Reshaping a minibinder against ribosome-binding factor A

The starting design is a helical minibinder of 94 residues, set against ribosome-binding factor A from an unclassified Planctomycetota bacterium. Nothing here is measured in a lab: structures and outcomes alike are computed.

Target sequence: MRVSRLLKQAISSVLQSELSDPRMGFVTVVKVEPASDLKSAKVYVSVLGEEPVSNLTMRALTHAAGFVRRSVGRLVTLKNVPTLEFVRDDSVKRSVRISRIIADAVEQEQSPQEPEDP

Starting design: MSEEEKQKKLEKFLEKEIKAYVKSIVKLRKFIKEGKLTKEIYEYYKKKFKKLKKEVKKAKKKVGPPSEEIQLMFEVIKQLDQQKKELLEKKKKQ

Structure prediction before any mutation:
């Protein structure tokens, strides 16, 4: 469906460029399911990271849904951009080990005393 | 080398790859947010991610059916690669 693909690309771009809060986990838009009337759309997201970070990220996305919708409206030529509901996609199994690897790597790069690569 | 040893070696390699992806994405986002993404820094990260992707692809060809944990690591790397593409493609158009 072209509307779903268009929305997925636009939403992903907004999340990467306009909601780059370092406290948020790594968010990937898995799919977008517009309602049949195109007035609303469910945005399924995968959040990488440990449970506290993933919960915080989902709350932040929910609070920013209006901002994301407005920003998407500037990127696409749809007559009416649907309202967005962010839903956590749990189809990919969670790994405690992988979540820890990600969290440690993020912490290392957010340390203000650490020398940085270019 | 036993199959168990091959799986452990691959897990260690993929852990290293995940760390490299995450660290690079965090730094790239910071450069973008602060307006410090020069052409030289952009090209450095573009080359770095291209190398990381090649190494993961090579490792995937060398292993048979992956364990559940290795499959999850490949899926995580795929998601990280998509995020990097979105960051770099947007800046390329600027």
């Amino acid at each position: 469906m072209r509307v779903s693909r268009l929305l997925k690309q636009a939403i992903s771009s907004v999340l990467q460029s306009e909601l780059s809060d370092p406290r948020m986990g790594f968010v990937t838009v898995v799919k977008v399911e517009p309602a049949s009337d195109l007035k609303s759309a469910k945005v399924y997201v995968s959040v990488l990271g440990e449970e506290p970070v993933s919960n915080l990220t989902m709350r932040a996305l929910t609070h920013a849904a209006g901002f994301v919708r407005r920003s998407v409206g500037r990127l696409v030529t749809l007559k009416n951009v649907p309202t967005l509901e962010f839903v956590r996609d749990d189809s990919v199994k969670r790994s405690v080990r992988i979540s820890r690897i990600i969290a440690d790597a993020v912490e290392q790069e957010q340390s203000p005393q650490e020398p940085e690569d270019p | 080398m036993s199959e168990e040893e091959k799986q452990k070696k691959l897990e260690k390699f993929l852990e290293k790859e995940i760390k490299a992806y995450v660290k690079s994405i965090v730094k790239l986002r910071k450069f973008i947010k602060e307006g410090k993404l020069t052409k030289e820094i952009y090209e450095y990260y573009k080359k770095k991610f291209k190398k990381l992707k090649k190494e993961v692809k090579k490792a995937k060809k060398k292993v048979g059916p992956p364990s559940e944990e290795i499959q999850l690591m490949f899926e995580v790397i795929k998601q990280l690669d998509q995020q990097k593409k979105e960051l770099l493609e947007k800046k390329k158009k600027q």

The binder's first helix lies along the target helix running from Arg97 to Glu109, with the binder's Glu11 and Glu15 forming salt bridges to Arg97. Its third helix crosses the target's Ile98 and the strands bearing Phe26, Thr28 and Leu48, and reaches Ser17. Every mutation is made in the binder, and each variant is compared with the current lead, the best design so far.

We begin in the third helix with glutamine in place of Lys90, which touches and hydrogen-bonds to the target's Ser17. Is this an upgrade or a downgrade for binding?

Prediction: Neither; a sideways move. Gln90 still rests against Ser17 without the hydrogen bond, suggesting that the bond contributes little.

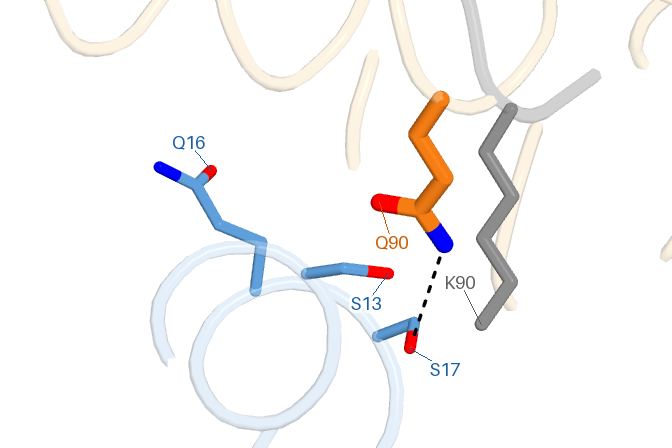
Glutamine in place of Lys90 near the target's Ser13, Gln16 and Ser17, with the old side chain gray, the new one orange and target residues blue. Here and below, any dashes link polar atoms that lie close in one sampled model; some don't hold up in repeat predictions, and the text doesn't count them.

In the first helix, Phe31 only grazes the target's Pro118. Does aspartate in its place rate as positive, negative or null for affinity?

Prediction: Null, most likely. Asp31 makes no lasting contact, and the ring seems dispensable. Hydrogen bonds from the binder's Arg29 and Gln83 to the target's Gln16 and Thr28 also disappear, at no evident cost.

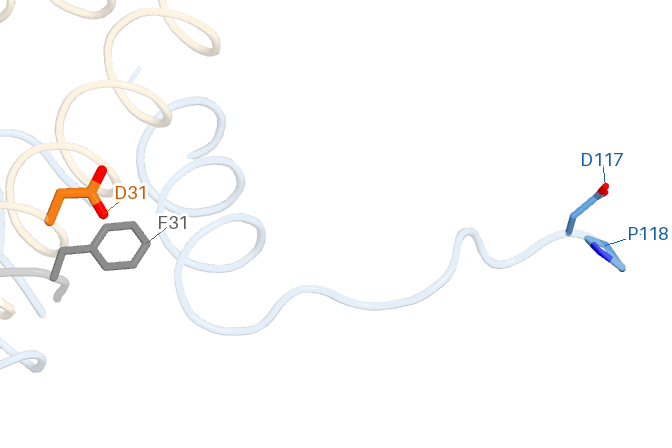
Aspartate in place of Phe31, with the target's Asp117 and Pro118.

Gln79, in the third helix, lies against the target's Thr28 and Leu48 and hydrogen-bonds to Ser46. Would you expect leucine in its place to loosen the binder's hold?

Prediction: No, the hold is unchanged. Leu79 meets the target's Leu48 and Val92, and the binder's Leu87 picks up Gln16, while Gln83 loses its bond to Thr28. New nonpolar contact may simply offset lost hydrogen bonding.

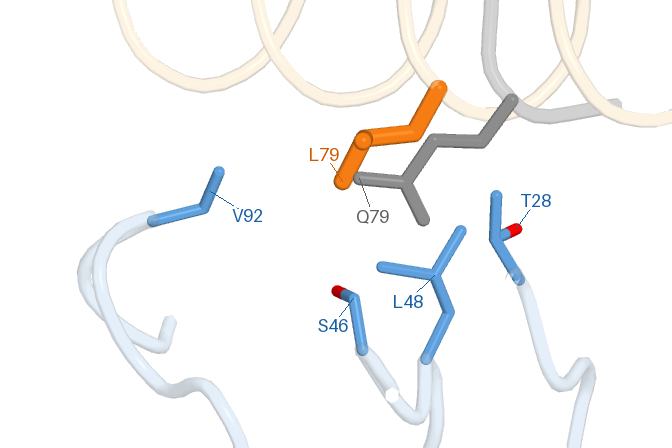
Leucine in place of Gln79, with the target's Thr28, Ser46, Leu48 and Val92.

One variant puts aspartate in place of Glu11, phenylalanine in place of Tyr44 and arginine in place of Leu72. Glu11 pairs with the target's Arg97, Tyr44 in the second helix has no steady contact, and Leu72 in the third leans on the target's Lys93. What is the expected affinity change?

Prediction: A large decrease, with no reliable bound arrangement. Arginine might repel Lys93, and the shorter aspartate might fall short of Arg97, but no mutation can be singled out.

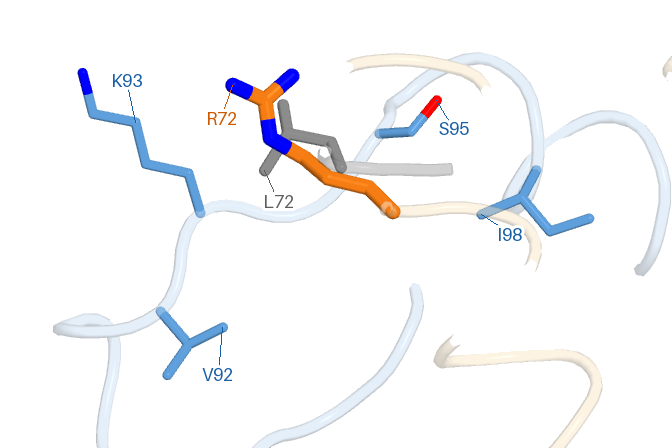
Arginine in place of Leu72, with the target's Val92, Lys93, Ser95 and Ile98.

Ile41 sits in the second helix without steady target contact. Is leucine in its place an upgrade or a downgrade?

Prediction: Neither. Leu41 also stays clear of the target, so this swap between similar side chains probably leaves the interface undisturbed.

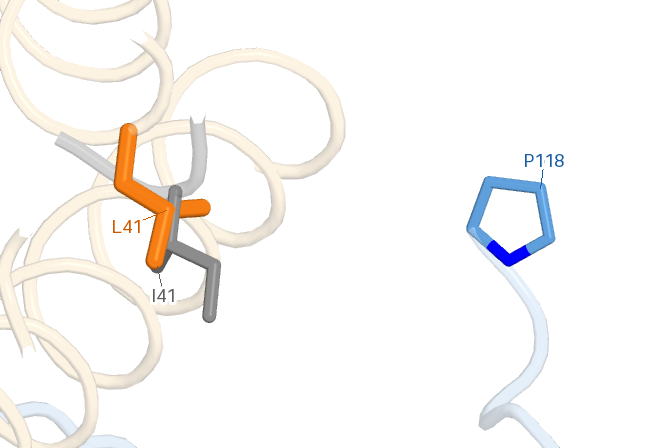
Leucine in place of Ile41, with the target's Pro118.

Now take phenylalanine in place of Glu15, asparagine in place of Lys19 and glutamate in place of Leu72. Glu15 and Lys19 both touch the target's Ile101, Glu15 also pairs with Arg97, and Leu72 meets Lys93. Is the combination positive, negative or null for affinity?

Prediction: Strongly negative, most likely, as the binder has no trustworthy placement. Phenylalanine cannot keep the salt bridge, and asparagine offers Ile101 less to rest against. Charge at position 72 is again a suspect, though its effect is never isolated.

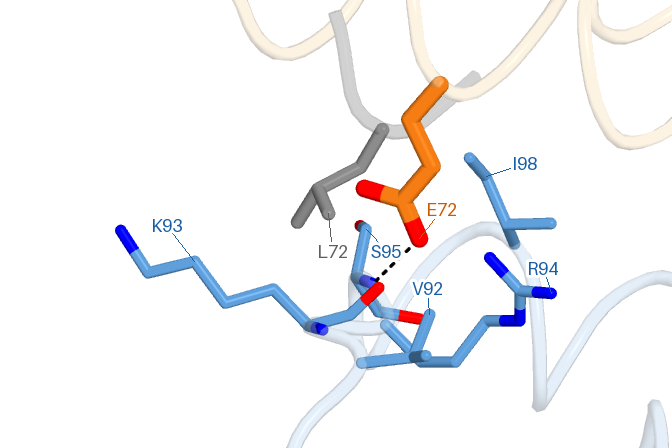
Glutamate in place of Leu72, with the target's Val92, Lys93, Arg94, Ser95 and Ile98.

Back at Lys90, hydrogen-bonded to the target's Ser17, would isoleucine in its place loosen the hold?

Prediction: No, it tightens it, and this becomes the current lead. Ile90 only brushes the target's Ser13, while the binder's Glu86 gains a hydrogen bond to Gln16. Since glutamine made no difference here, shedding the charge seems insufficient. A branched nonpolar side chain may settle this end of the helix better, though its contacts explain little.

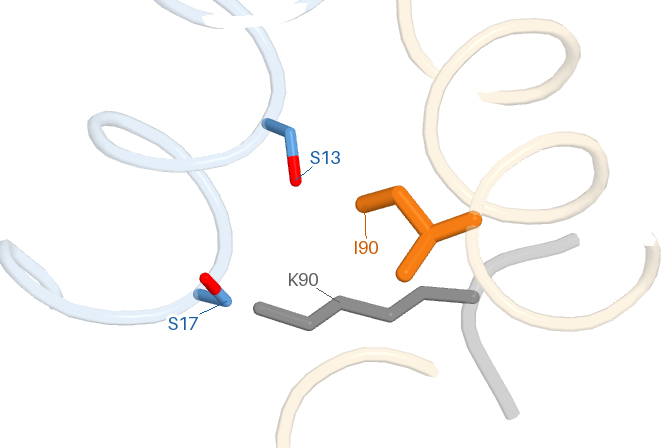
Isoleucine in place of Lys90, with the target's Ser13 and Ser17.

Gln83, in the third helix, lies on the target's Phe26 and hydrogen-bonds to Thr28 and the backbone of Val27. What affinity change should methionine in its place bring?

Prediction: None to speak of. Met83 keeps only the Phe26 contact, and the binder's Val26 now reaches that ring too. Nonpolar packing apparently makes up for the missing hydrogen bonds.

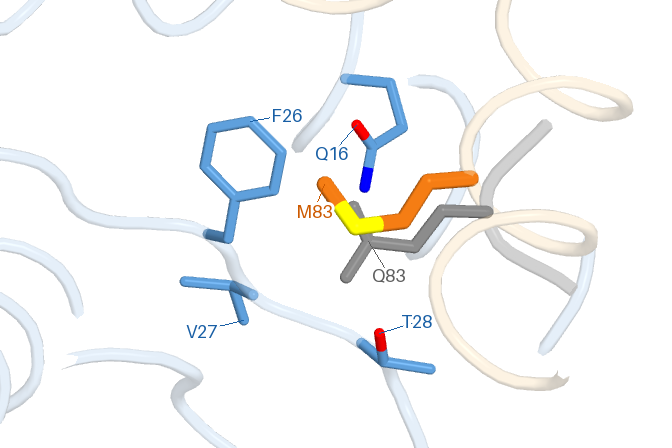
Methionine in place of Gln83, with the target's Gln16, Phe26, Val27 and Thr28.

Along the third helix, consider leucine in place of Glu69, isoleucine in place of Gln83 and threonine in place of Glu86. Glu69 hydrogen-bonds to the target's Ser95 and touches Ile98, Gln83 meets Phe26, Val27 and Thr28, and Glu86 touches Ser12 and bonds to Gln16. Upgrade or downgrade?

Prediction: A large downgrade, leaving no dependable model of the complex. Polar contacts change all along the helix, and this variant alone cannot show which change matters.

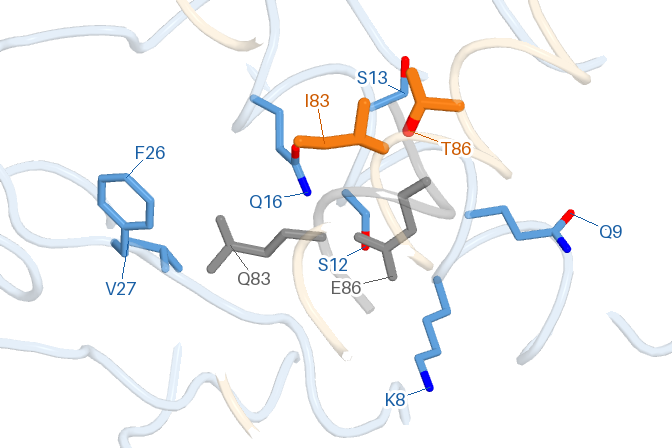
Threonine in place of Glu86 and isoleucine in place of Gln83, overlaid on the earlier design's pose, with target residues including Ser12, Gln16, Phe26 and Val27.

In the first helix, Lys23 runs past the target's Ala105, Gln108 and Glu109, hydrogen-bonding to Gln108. Is arginine in its place positive, negative or null for affinity?

Prediction: Null, most likely. Arg23 retains only Glu109, and the binder's Glu86 loses its bond to Gln16. Neither hydrogen bond looks essential, and keeping a positive charge near Glu109 may be enough.

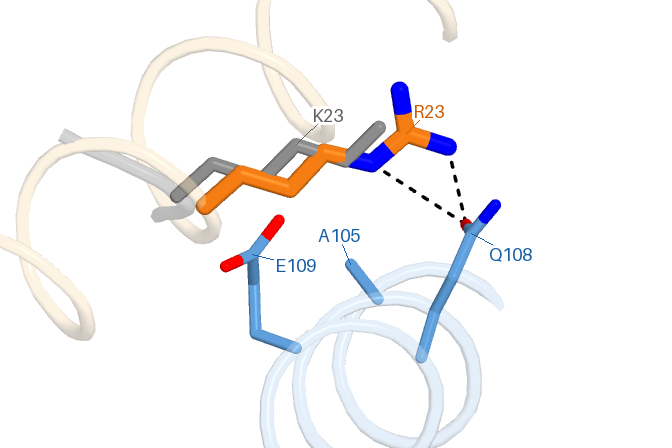
Arginine in place of Lys23, with the target's Ala105, Gln108 and Glu109.

Would isoleucine in place of Gln83, by itself, loosen the hold? The glutamine still touches the target's Phe26 and bonds to Val27 and Thr28.

Prediction: No, it tightens it, giving a new lead. Ile83 rests on Phe26 without either hydrogen bond. Methionine did the same with no gain, so the contacts do not explain the difference; isoleucine's stiffer, branched shape may fit better. The earlier combined loss now points toward position 69 or 86.

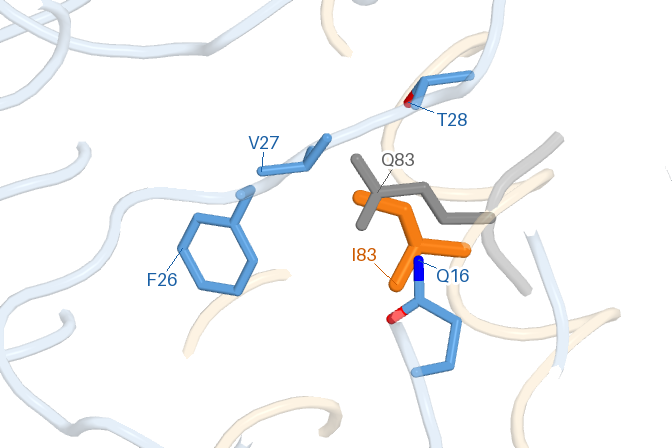
Isoleucine in place of Gln83, with the target's Gln16, Phe26, Val27 and Thr28.

Glu69 hydrogen-bonds to the target's Ser95 and touches Ile98. What is the expected affinity change with methionine in its place?

Prediction: A large decrease, with no convincing bound position. Methionine cannot replace the carboxylate, which may anchor the third helix at Ser95 and complement the target's positively charged Lys93, Arg94 and Arg97. That would also fit the loss in the variant carrying Leu69.

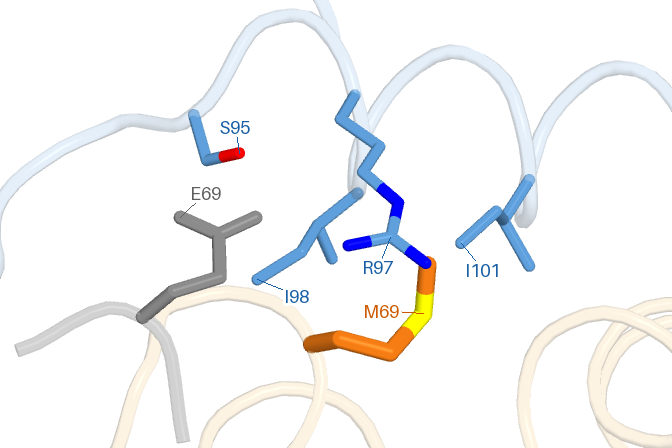
Methionine in place of Glu69, overlaid on the earlier design's pose, with the target's Ser95, Arg97, Ile98 and Ile101.

Another variant has arginine in place of Lys19, lysine in place of Pro65 and phenylalanine in place of Leu80. Lys19 touches the target's Ile101 and Ala105, Pro65 sits in a loop without steady contact, and Leu80 in the third helix meets the target's Phe26 and Leu48. Is this an upgrade or a downgrade for binding?

Prediction: An upgrade, and all three mutations carry forward. Arg19 keeps its contacts and adds a salt bridge to the target's Asp104. Phe80 extends its reach to Ile102, the binder's Val26 gains contact with Phe26, and Lys65 stays off the target. Better charge pairing and a fuller hydrophobic patch are both plausible reasons, but the credit cannot be divided.

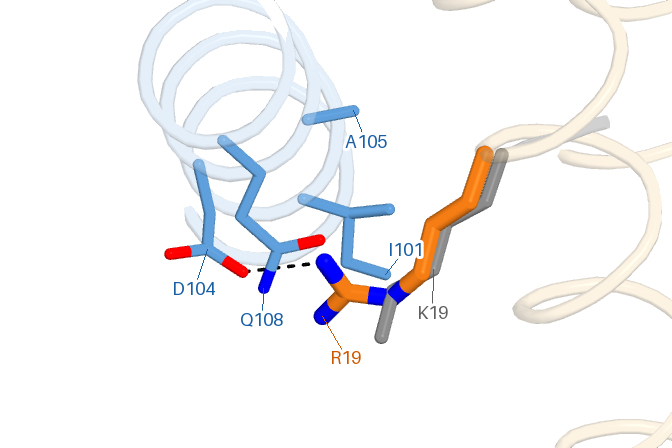
Arginine in place of Lys19, with the target's Ile101, Asp104, Ala105 and Gln108.

Lys48, in the second helix, forms a salt bridge with the target's Asp117. Is tyrosine in its place positive, negative or null for affinity?

Prediction: Negative, most likely. Tyr48 finds no steady partner, so the probable cost is a charge pair with the target's acidic tail, lost with nothing in return.

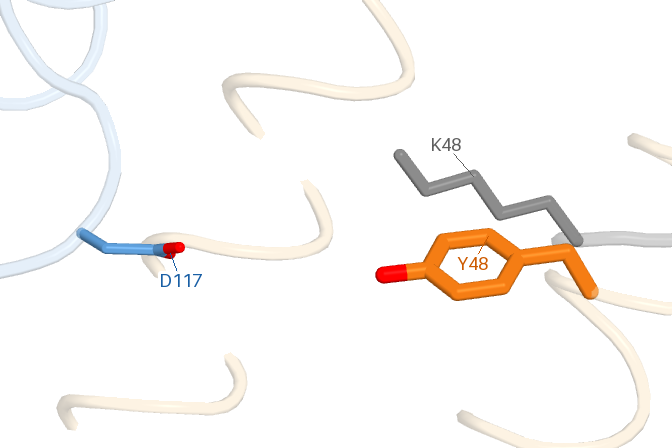
Tyrosine in place of Lys48, with the target's Asp117.

In the current lead, Gln79 hydrogen-bonds to the target's Ser46 and touches Leu48. Would lysine in its place loosen the hold?

Prediction: No, the hold is unchanged. Lys79 lies against both residues without the hydrogen bond. The binder's Ile83 gains the target's Thr28, while Leu72 slips off Ser95 and Ile98. Together with the leucine result, this suggests a tolerant position.

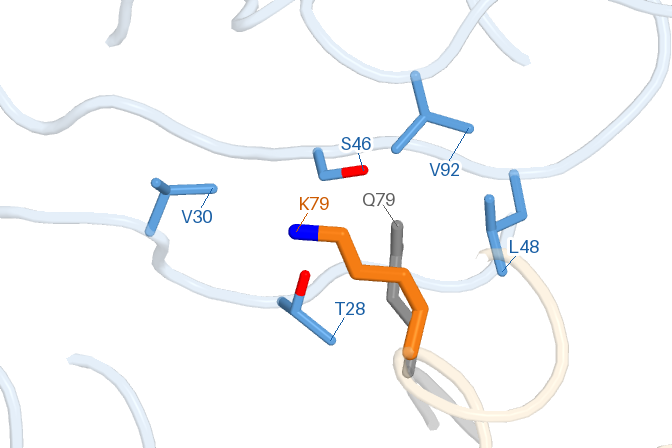
Lysine in place of Gln79, with the target's Thr28, Val30, Ser46, Leu48 and Val92.

Lys27, in the first helix, touches the target's Glu109 and Pro115 and engages Asp117 through a salt bridge and a backbone hydrogen bond. What affinity change should arginine in its place bring?

Prediction: None to speak of. Arg27 leaves the tail for a salt bridge with Glu109, and the binder's Leu72 again loses Ser95 and Ile98. One acidic partner seems to serve as well as another.

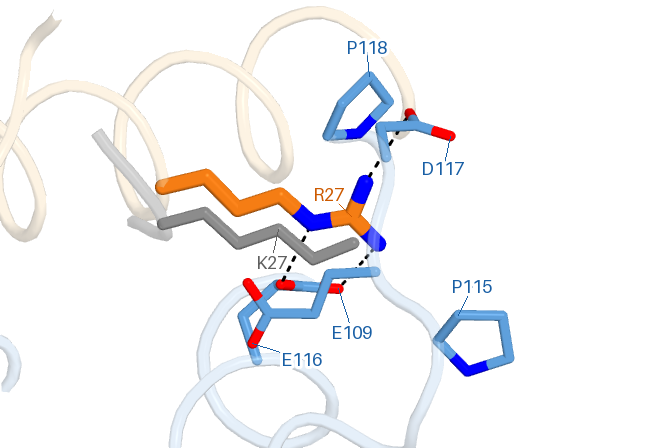
Arginine in place of Lys27, with the target's Glu109, Pro115, Glu116, Asp117 and Pro118.

The binder's Val26 sits against the target's Phe26 and Glu109. Is isoleucine in its place an upgrade or a downgrade?

Prediction: Neither; a sideways move. Ile26 also reaches the target's Val106, and the binder's Glu11 settles against Arg97, but Leu72 loses Ser95 and Ile98. The gains and losses may cancel.

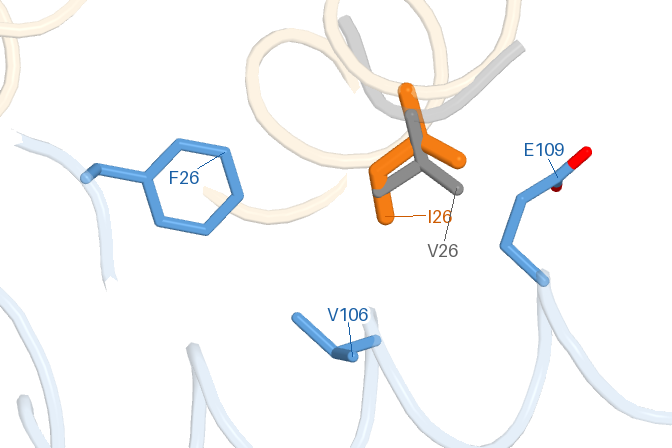
Isoleucine in place of Val26, with the target's Phe26, Val106 and Glu109.

Now combine arginine in place of Lys27, methionine in place of Glu69 and lysine in place of Gln79. The old residues hydrogen-bond to the target's Asp117, Ser95 and Ser46 respectively. Positive, negative or null for affinity?

Prediction: Strongly negative, most likely, with no credible docking arrangement. Arg27 and Lys79 are each neutral alone, whereas Met69 alone is damaging in an earlier lead, making the loss of Glu69 the likeliest cause.

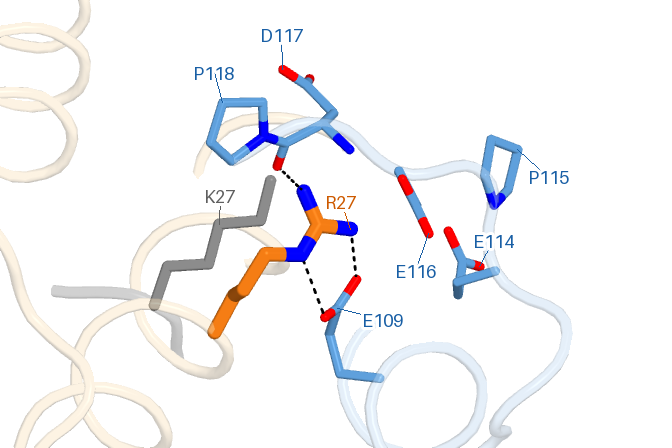
Arginine in place of Lys27, with the target's Glu109 and Glu114 through Pro118.

The best design overall carries Arg19, Lys65, Phe80, Ile83 and Ile90. It is predicted to bind far better than the start, with a confidently modelled interface.

Final design: MSEEEKQKKLEKFLEKEIRAYVKSIVKLRKFIKEGKLTKEIYEYYKKKFKKLKKEVKKAKKKVGKPSEEIQLMFEVIKQFDQIKKELLEIKKKQ

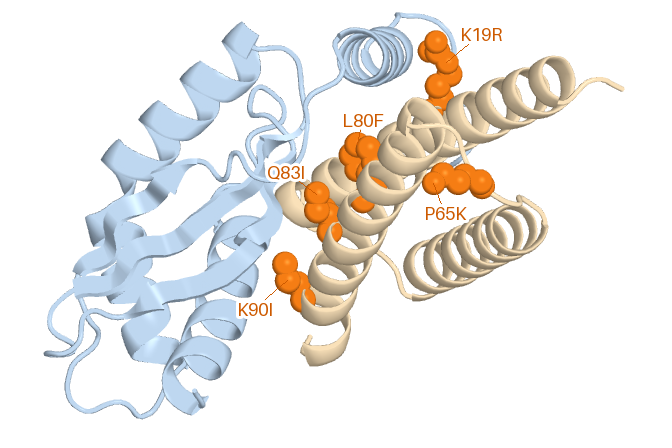
The final complex, with the target pale blue, the binder pale orange and side chains that differ from the start as orange spheres.

The predictions favor a nonpolar center, with the binder's Val22, Ile25, Val26, Val76, Phe80 and Ile83 covering the target's Phe26, Leu48, Ile98, Ile102 and Val106. At binder positions 83 and 90, they prefer isoleucine to the original hydrogen-bonding side chains and to the flexible alternatives tried.

Around that center, they favor matched polar partners. The clearest cases are the binder's Glu69 at the target's Ser95 and the binder's Lys48 at Asp117. The best model also pairs the binder's Glu11 and Glu15 with Arg97, and its Arg19 with Asp104, although these positions, like Phe80, are changed only in combinations.

Binder positions 23, 26, 27, 31, 41 and 79 tolerate the substitutions tried. The predictions argue against a nonpolar residue at 69 or losing the positive charge at 48 and, more tentatively, against putting a charge at 72 or disturbing the glutamates that face the target's Arg97.